User: What is the target, and where does the nanobody sit on it?

Target sequence: MFTGTNTYIATSALQQAVNAAIVLEKPLLIKGEPGTGKTLLAQELANSLDTELIQWHIKSTTKAQQGLYEYDAVSRLRDSQLGDSRVNDVNNYIVKGKLWQAFEAAKRPVLLIDEIDKADIEFPNDLLLELDKMEFHVYETQQQVKAQIRPIVIITSNNEKEL

Starting nanobody sequence: EVQLVESGGGLVQAGGSLRLSCAASGFTFSIAIMYWYRQAPGKEREWVAAIDDRGITVYADSVKGRFTISRDNSKNTVYLQMNSLKPEDTAVYYCNVNRGRRVIVLDDYWGQGTQVTVSS

A model of the two together, with the target as the first chain:
Amino acid sequence: MFTGTNTYIATSALQQAVNAAIVLEKPLLIKGEPGTGKTLLAQELANSLDTELIQWHIKSTTKAQQGLYEYDAVSRLRDSQLGDSRVNDVNNYIVKGKLWQAFEAAKRPVLLIDEIDKADIEFPNDLLLELDKMEFHVYETQQQVKAQIRPIVIITSNNEKEL
Amino acid sequence: EVQLVESGGGLVQAGGSLRLSCAASGFTFSIAIMYWYRQAPGKEREWVAAIDDRGITVYADSVKGRFTISRDNSKNTVYLQMNSLKPEDTAVYYCNVNRGRRVIVLDDYWGQGTQVTVSS
Repeated sequence: MFTGTNTYIATSALQQAVNAAIVLEKPLLIKGEPGTGKTLLAQELANSLDTELIQWHIKSTTKAQQGLYEYDAVSRLRDSQLGDSRVNDVNNYIVKGKLWQAFEAAKRPVLLIDEIDKADIEFPNDLLLELDKMEFHVYETQQQVKAQIRPIVIITSNNEKEL
Repeated sequence: EVQLVESGGGLVQAGGSLRLSCAASGFTFSIAIMYWYRQAPGKEREWVAAIDDRGITVYADSVKGRFTISRDNSKNTVYLQMNSLKPEDTAVYYCNVNRGRRVIVLDDYWGQGTQVTVSS
């Protein structure tokens, strides 16, 4: 049960919301002004659980697919035209996103999705669908990625808008 | 406006049972996550149990195996069946709602509470 740390004082309500999120395996949404300690909570929770913190900072152009992976087709085409043997392994051109990193972590990680309100209106729903599925397909490698345990997800927003 | 009304508290001897109810209104009950909390005199409010929209339940370690949370969406009511009660279960029991469909939020909507007193 998370109760805070010697460097982070959590209210009873916050402690209980964090522990409910952990046990129910649902994301915790924290609203508030910038600089109110929301990122610190995620770090202190990860420290308390002796697990890694994976941080995904959201921008206005961020799409849910970028959380899975990106395929660098341009570099692969260039390398193919140059005769570079790296093209023989398509994995050299796959960049893992933050959701992929969280899904493959050996110990249940804390995933911080920071400032979700900056993304477009579609992003929160797309993100939640990917988190709920816990698996996805990498078309370029025909690989299926599947999490063994749902990450502990903390979502921050500077907007009181509901998800 | 969200309203949560707890009932069913009372005085019971150790080893006894009580069933608490929380009648809810002012929100879409069927998609909400419902909680029971308790607060003993001089102590901070502590979480007891939760039930989500799919009926998945979770309990604090101190009550696991003795307490059962359930819901009836047709009556907009959540229940807490408390068995094998101990004096340390003495507290005011509160109902609380998380109205986020797919996320947990910090939510200020609480009922008035119902007193449970367990005598030895």

Reply: The target is an AAA+ ATPase domain-containing protein, possibly just one domain of it. The site runs along a largely nonpolar helix face (A17, A20, V23, L24), through a loop (K26, P27) and into a strand (L28, L29), with N125 and L128 nearby. Numbering is sequential along each chain and follows no antibody scheme. All structures and binding outcomes here are computed, not measured.

User: What does D53E+V58I in the binder's CDR2 do?

Reply: Predicted affinity rises. The longer E53 keeps the salt bridge to target K26, while position 58 shifts from target V23 and L24 to A20 and V23. Binder Y35 also gains contact with target Q16, binder D52 reaches target L24, and binder R54 hydrogen-bonds to the L24 backbone. CDR2 may fit the helix more closely, though neither replacement can be credited alone. This mutant becomes the baseline.

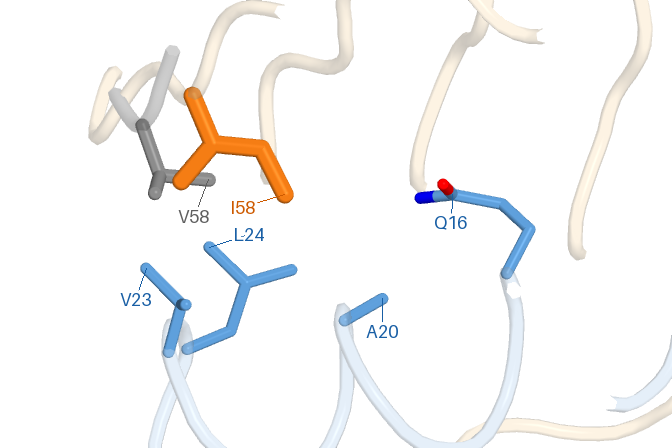
V58I is shown with the old side chain gray, the new one orange, and target Q16, A20, V23 and L24 blue. Only one of the repeated predictions is pictured each time, with dashes for its possible hydrogen bonds; the text counts only contacts that most of the models share.

User: What about V105H+L106F in CDR3?

Reply: Predicted affinity is lower, so the baseline stays. V105 rests against target L29, which the more polar histidine only grazes. At 106, phenylalanine keeps target A13 but trades L14 for A17. Aliphatic side chains may suit this surface better, but either replacement could be responsible.

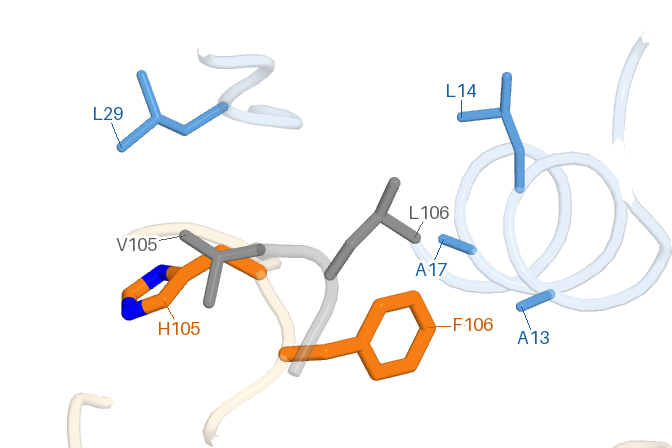
V105H+L106F is shown with target A13, L14, A17 and L29.

User: And I31N in CDR1?

Reply: Predicted affinity is about the same, and I31 is kept. Neither side chain makes lasting contact with the target, which probably explains the tolerance. A contact between binder framework W47 and target M1 disappears without evident cost.

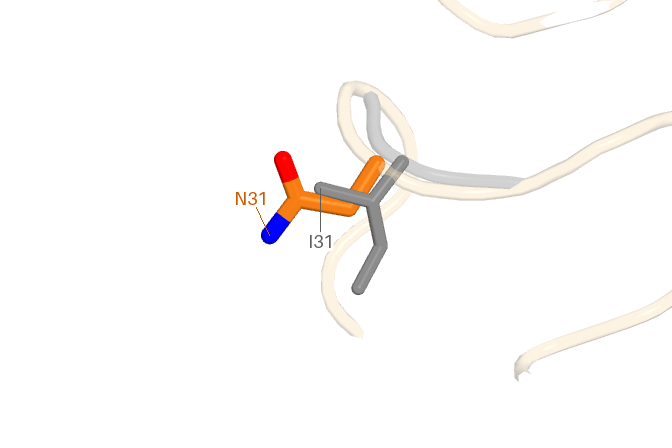
I31N is shown with no target residue near enough to draw.

User: How does V103I in CDR3 fare?

Reply: It leaves predicted affinity essentially unchanged and is not adopted. Valine touches target P27, L29 and L128, and isoleucine retains P27 and L29. Binder I33, Y35 and W47 also lose their respective contacts with target L24, Q16 and M1. A slightly larger nonpolar side chain seems acceptable here.

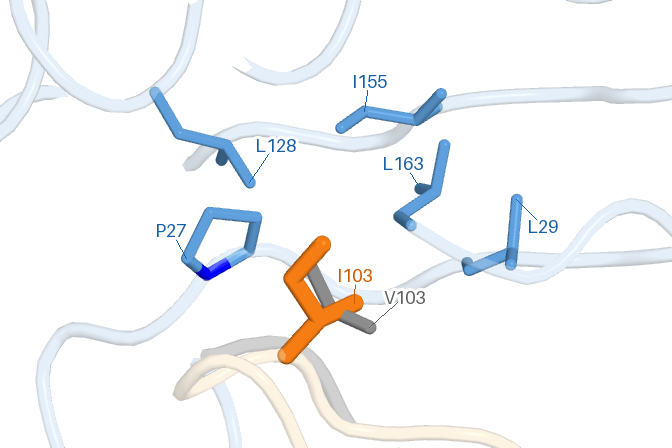
V103I is shown among target P27, L29, L128, I155 and L163.

User: What happens with I56R in CDR2?

Reply: Predicted affinity decreases, so I56 stays. Arginine keeps isoleucine's contact with target L24 and adds a hydrogen bond to its backbone, but binder R54 loses its own bond to that backbone. R56 also brings positive charge near target K26. The likely result is added repulsion with no net gain in hydrogen bonding.

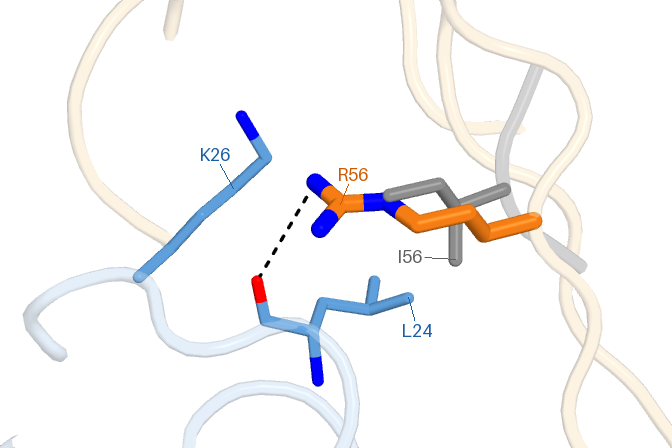
I56R is shown beside target L24 and K26.

User: What about I33L in CDR1?

Reply: Predicted affinity holds roughly level, and the baseline keeps I33. Isoleucine lies against target L24 and K26, whereas leucine reaches only L24. The exact branching of this nonpolar side chain appears to matter little.

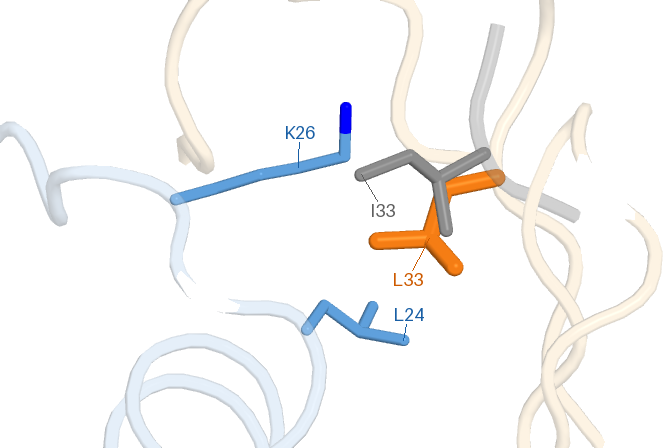
I33L is shown beside target L24 and K26.

User: And I58F+R101E, in CDR2 and CDR3?

Reply: Predicted affinity falls sharply, and the pair is dropped. In the baseline, I58 meets target A20 and V23, while R101 only brushes target K26. The mutant cannot be placed reliably on the target, so its contacts are unknown. An aromatic ring may be too bulky against the helix, but its effect cannot be separated from the charge reversal.

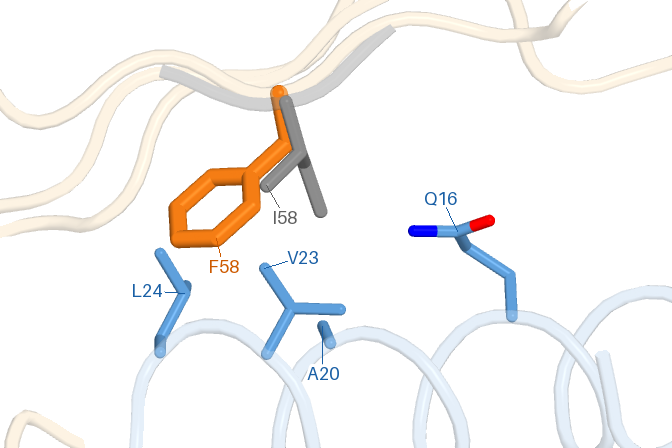
I58F is shown laid onto the baseline's pose, with target Q16, A20, V23 and L24.

User: What does V103N do?

Reply: It is expected to hurt binding severely, so V103 remains. Valine sits in the nonpolar patch of target P27, L29 and L128, and with asparagine no dependable binding arrangement emerges. Since isoleucine is tolerated, the likely problem is polarity: burying an amide is costly without hydrogen-bond partners.

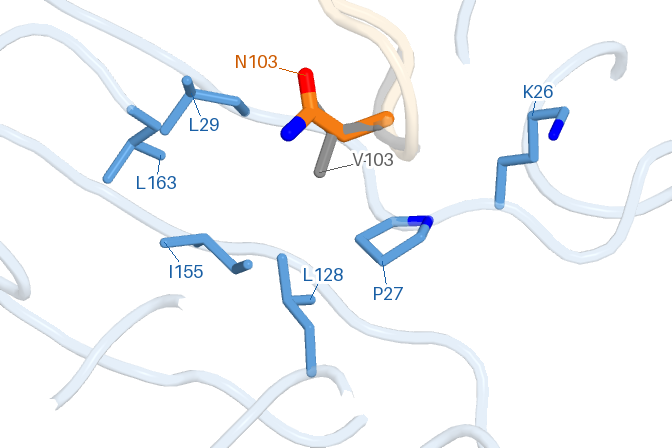
V103N is shown with target K26, P27, L29, L128, I155 and L163.

User: How about R101G?

Reply: Predicted affinity increases, making this the baseline. Arginine scarcely reaches target K26, whereas glycine hydrogen-bonds to it through the binder's backbone. Glycine's flexibility may let CDR3 adopt the necessary shape, and removing a positive charge near the lysine may also contribute.

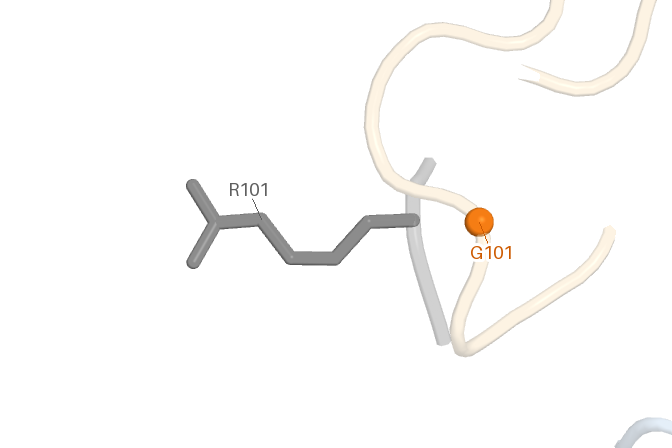
R101G is shown with no target residue near enough to draw.

User: And its neighbour, G100D?

Reply: Predicted affinity is higher, and D100 joins the baseline. Neither glycine nor aspartate touches the target consistently. Elsewhere, binder I33 loses contact with target L24, and binder R102 loses a salt bridge to target D132. These contacts do not explain the gain.

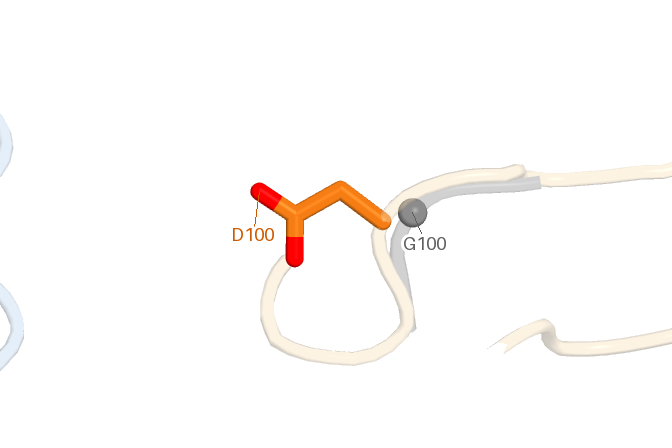
G100D is shown with no target residue within drawing range.

User: What happens with R54V in CDR2?

Reply: Predicted affinity falls, so R54 is retained. Arginine hydrogen-bonds to the backbone of target L24, while valine makes no persistent contact. Binder V103 also exchanges target L128 for P27. The hydrogen bond seems to be worth more than any repulsion between R54 and nearby target K26.

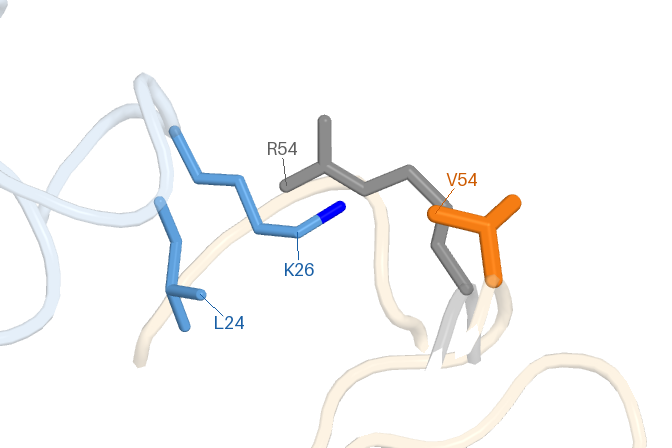
R54V is shown beside target L24 and K26.

User: What about R54Y+R102Y, in CDR2 and CDR3?

Reply: Predicted affinity is much lower, and the baseline stands. Y54 gives up the bond to the target L24 backbone and only skims K26. Binder R102 hydrogen-bonds to target N125 and leans on L128, whereas tyrosine lies against L29, L128 and I155 without that bond. Binder L106 also loses target A17. The added nonpolar contact apparently cannot offset these losses, though each replacement's share is unknown.

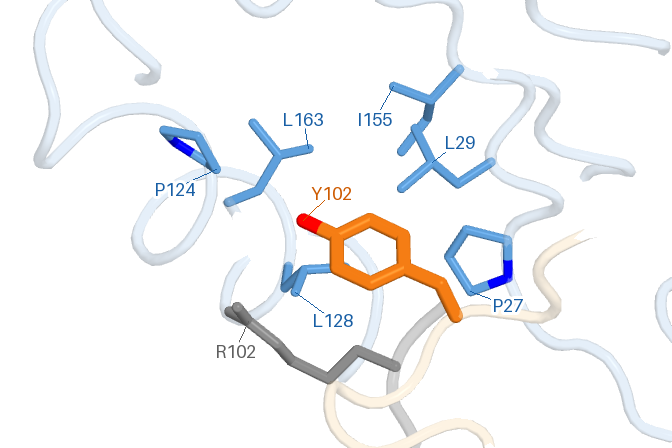
R102Y is shown with the old binder laid onto the new pose, near target P27, L29, P124, L128, I155 and L163.

User: How does I58L compare?

Reply: There is little change in predicted affinity, and I58 stays. In the current baseline, isoleucine touches target A20, V23 and L24. Leucine keeps A20 and V23, which suggests that a similarly sized aliphatic group covers the helix adequately.

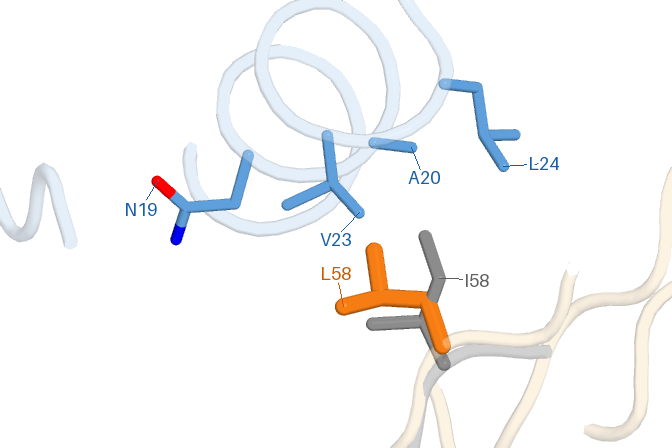
I58L is shown with target N19, A20, V23 and L24.

User: And R102M?

Reply: This replacement is expected to hurt binding and is not kept. Methionine contacts target P27, L29 and L128 but lacks arginine's hydrogen bond to N125, and the binder shifts. Binder G101 loses its bond to target K26, binder V103 moves from target L29 and L128 to A17 and A21, and binder D100 approaches the similarly charged target E162. Arginine's polar tip may therefore help hold CDR3 in position.

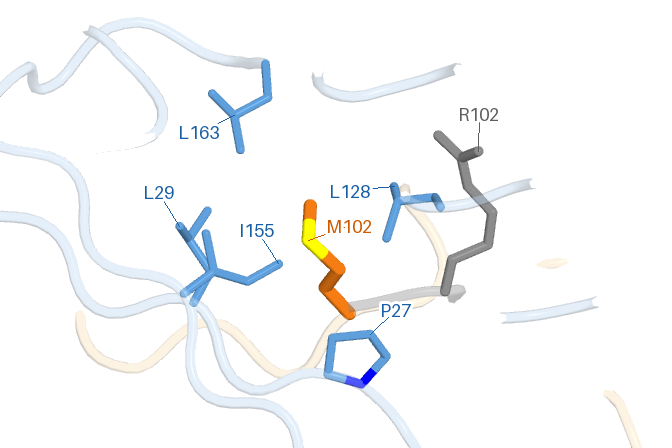
R102M is shown with the old binder laid onto the new pose, near target P27, L29, L128, I155 and L163.

User: What does R102K+I104L in CDR3 do?

Reply: Predicted affinity decreases, leaving the baseline in place. Lysine keeps the charge but loses target N125 and L128, making only faint contact with K26 and P27. L104 preserves the backbone hydrogen bonds to target P27 and L29 and contact with A20, A21, K26 and L28, but loses A17. A missing N125 bond would fit the other mutants at 102, although I104L may contribute too.

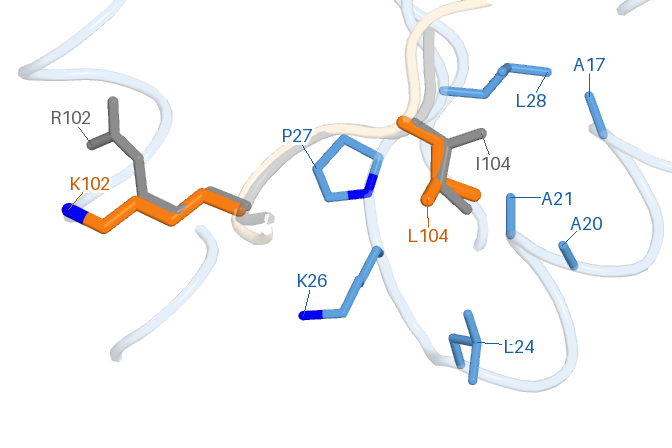
R102K+I104L is shown with target A17, A20, A21, L24, K26, P27 and L28.

User: Which design is best overall?

Reply: It is D53E+V58I+G100D+R101G, with much higher predicted affinity than the start and a confidently modelled interface.

Final sequence: EVQLVESGGGLVQAGGSLRLSCAASGFTFSIAIMYWYRQAPGKEREWVAAIDERGITIYADSVKGRFTISRDNSKNTVYLQMNSLKPEDTAVYYCNVNRDGRVIVLDDYWGQGTQVTVSS

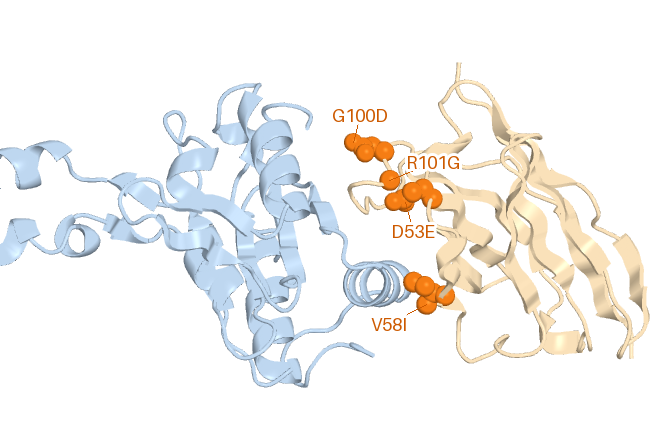
The whole final complex is shown with the target pale blue, the binder pale orange, and side chains that differ from the start as orange spheres.

User: What does this target want from a binder?

Reply: The predictions favor a nonpolar CDR3 stretch from V103 to L106. At its centre, I104 pairs its backbone with target P27 and L29 while its side chain meets the helix. Position 103 suits valine or isoleucine. Just before it, the favored residues are arginine at 102, bonding to target N125, glycine at 101, bonding to target K26, and aspartate at 100, for unclear reasons.

In CDR2, they favor an acidic residue at 53 facing target K26, arginine at 54 reaching the target L24 backbone, and aliphatic side chains against the helix: isoleucine at 56, and isoleucine or leucine at 58. Binder positions 31 and 33 tolerate the replacements tried.

The predictions argue against a polar amide at 103, arginine at 56, and giving up the hydrogen bonds of R54 or R102. Aromatic rings at 54, 58, 102, 105 and 106 also look unfavorable, though each appears only alongside another replacement.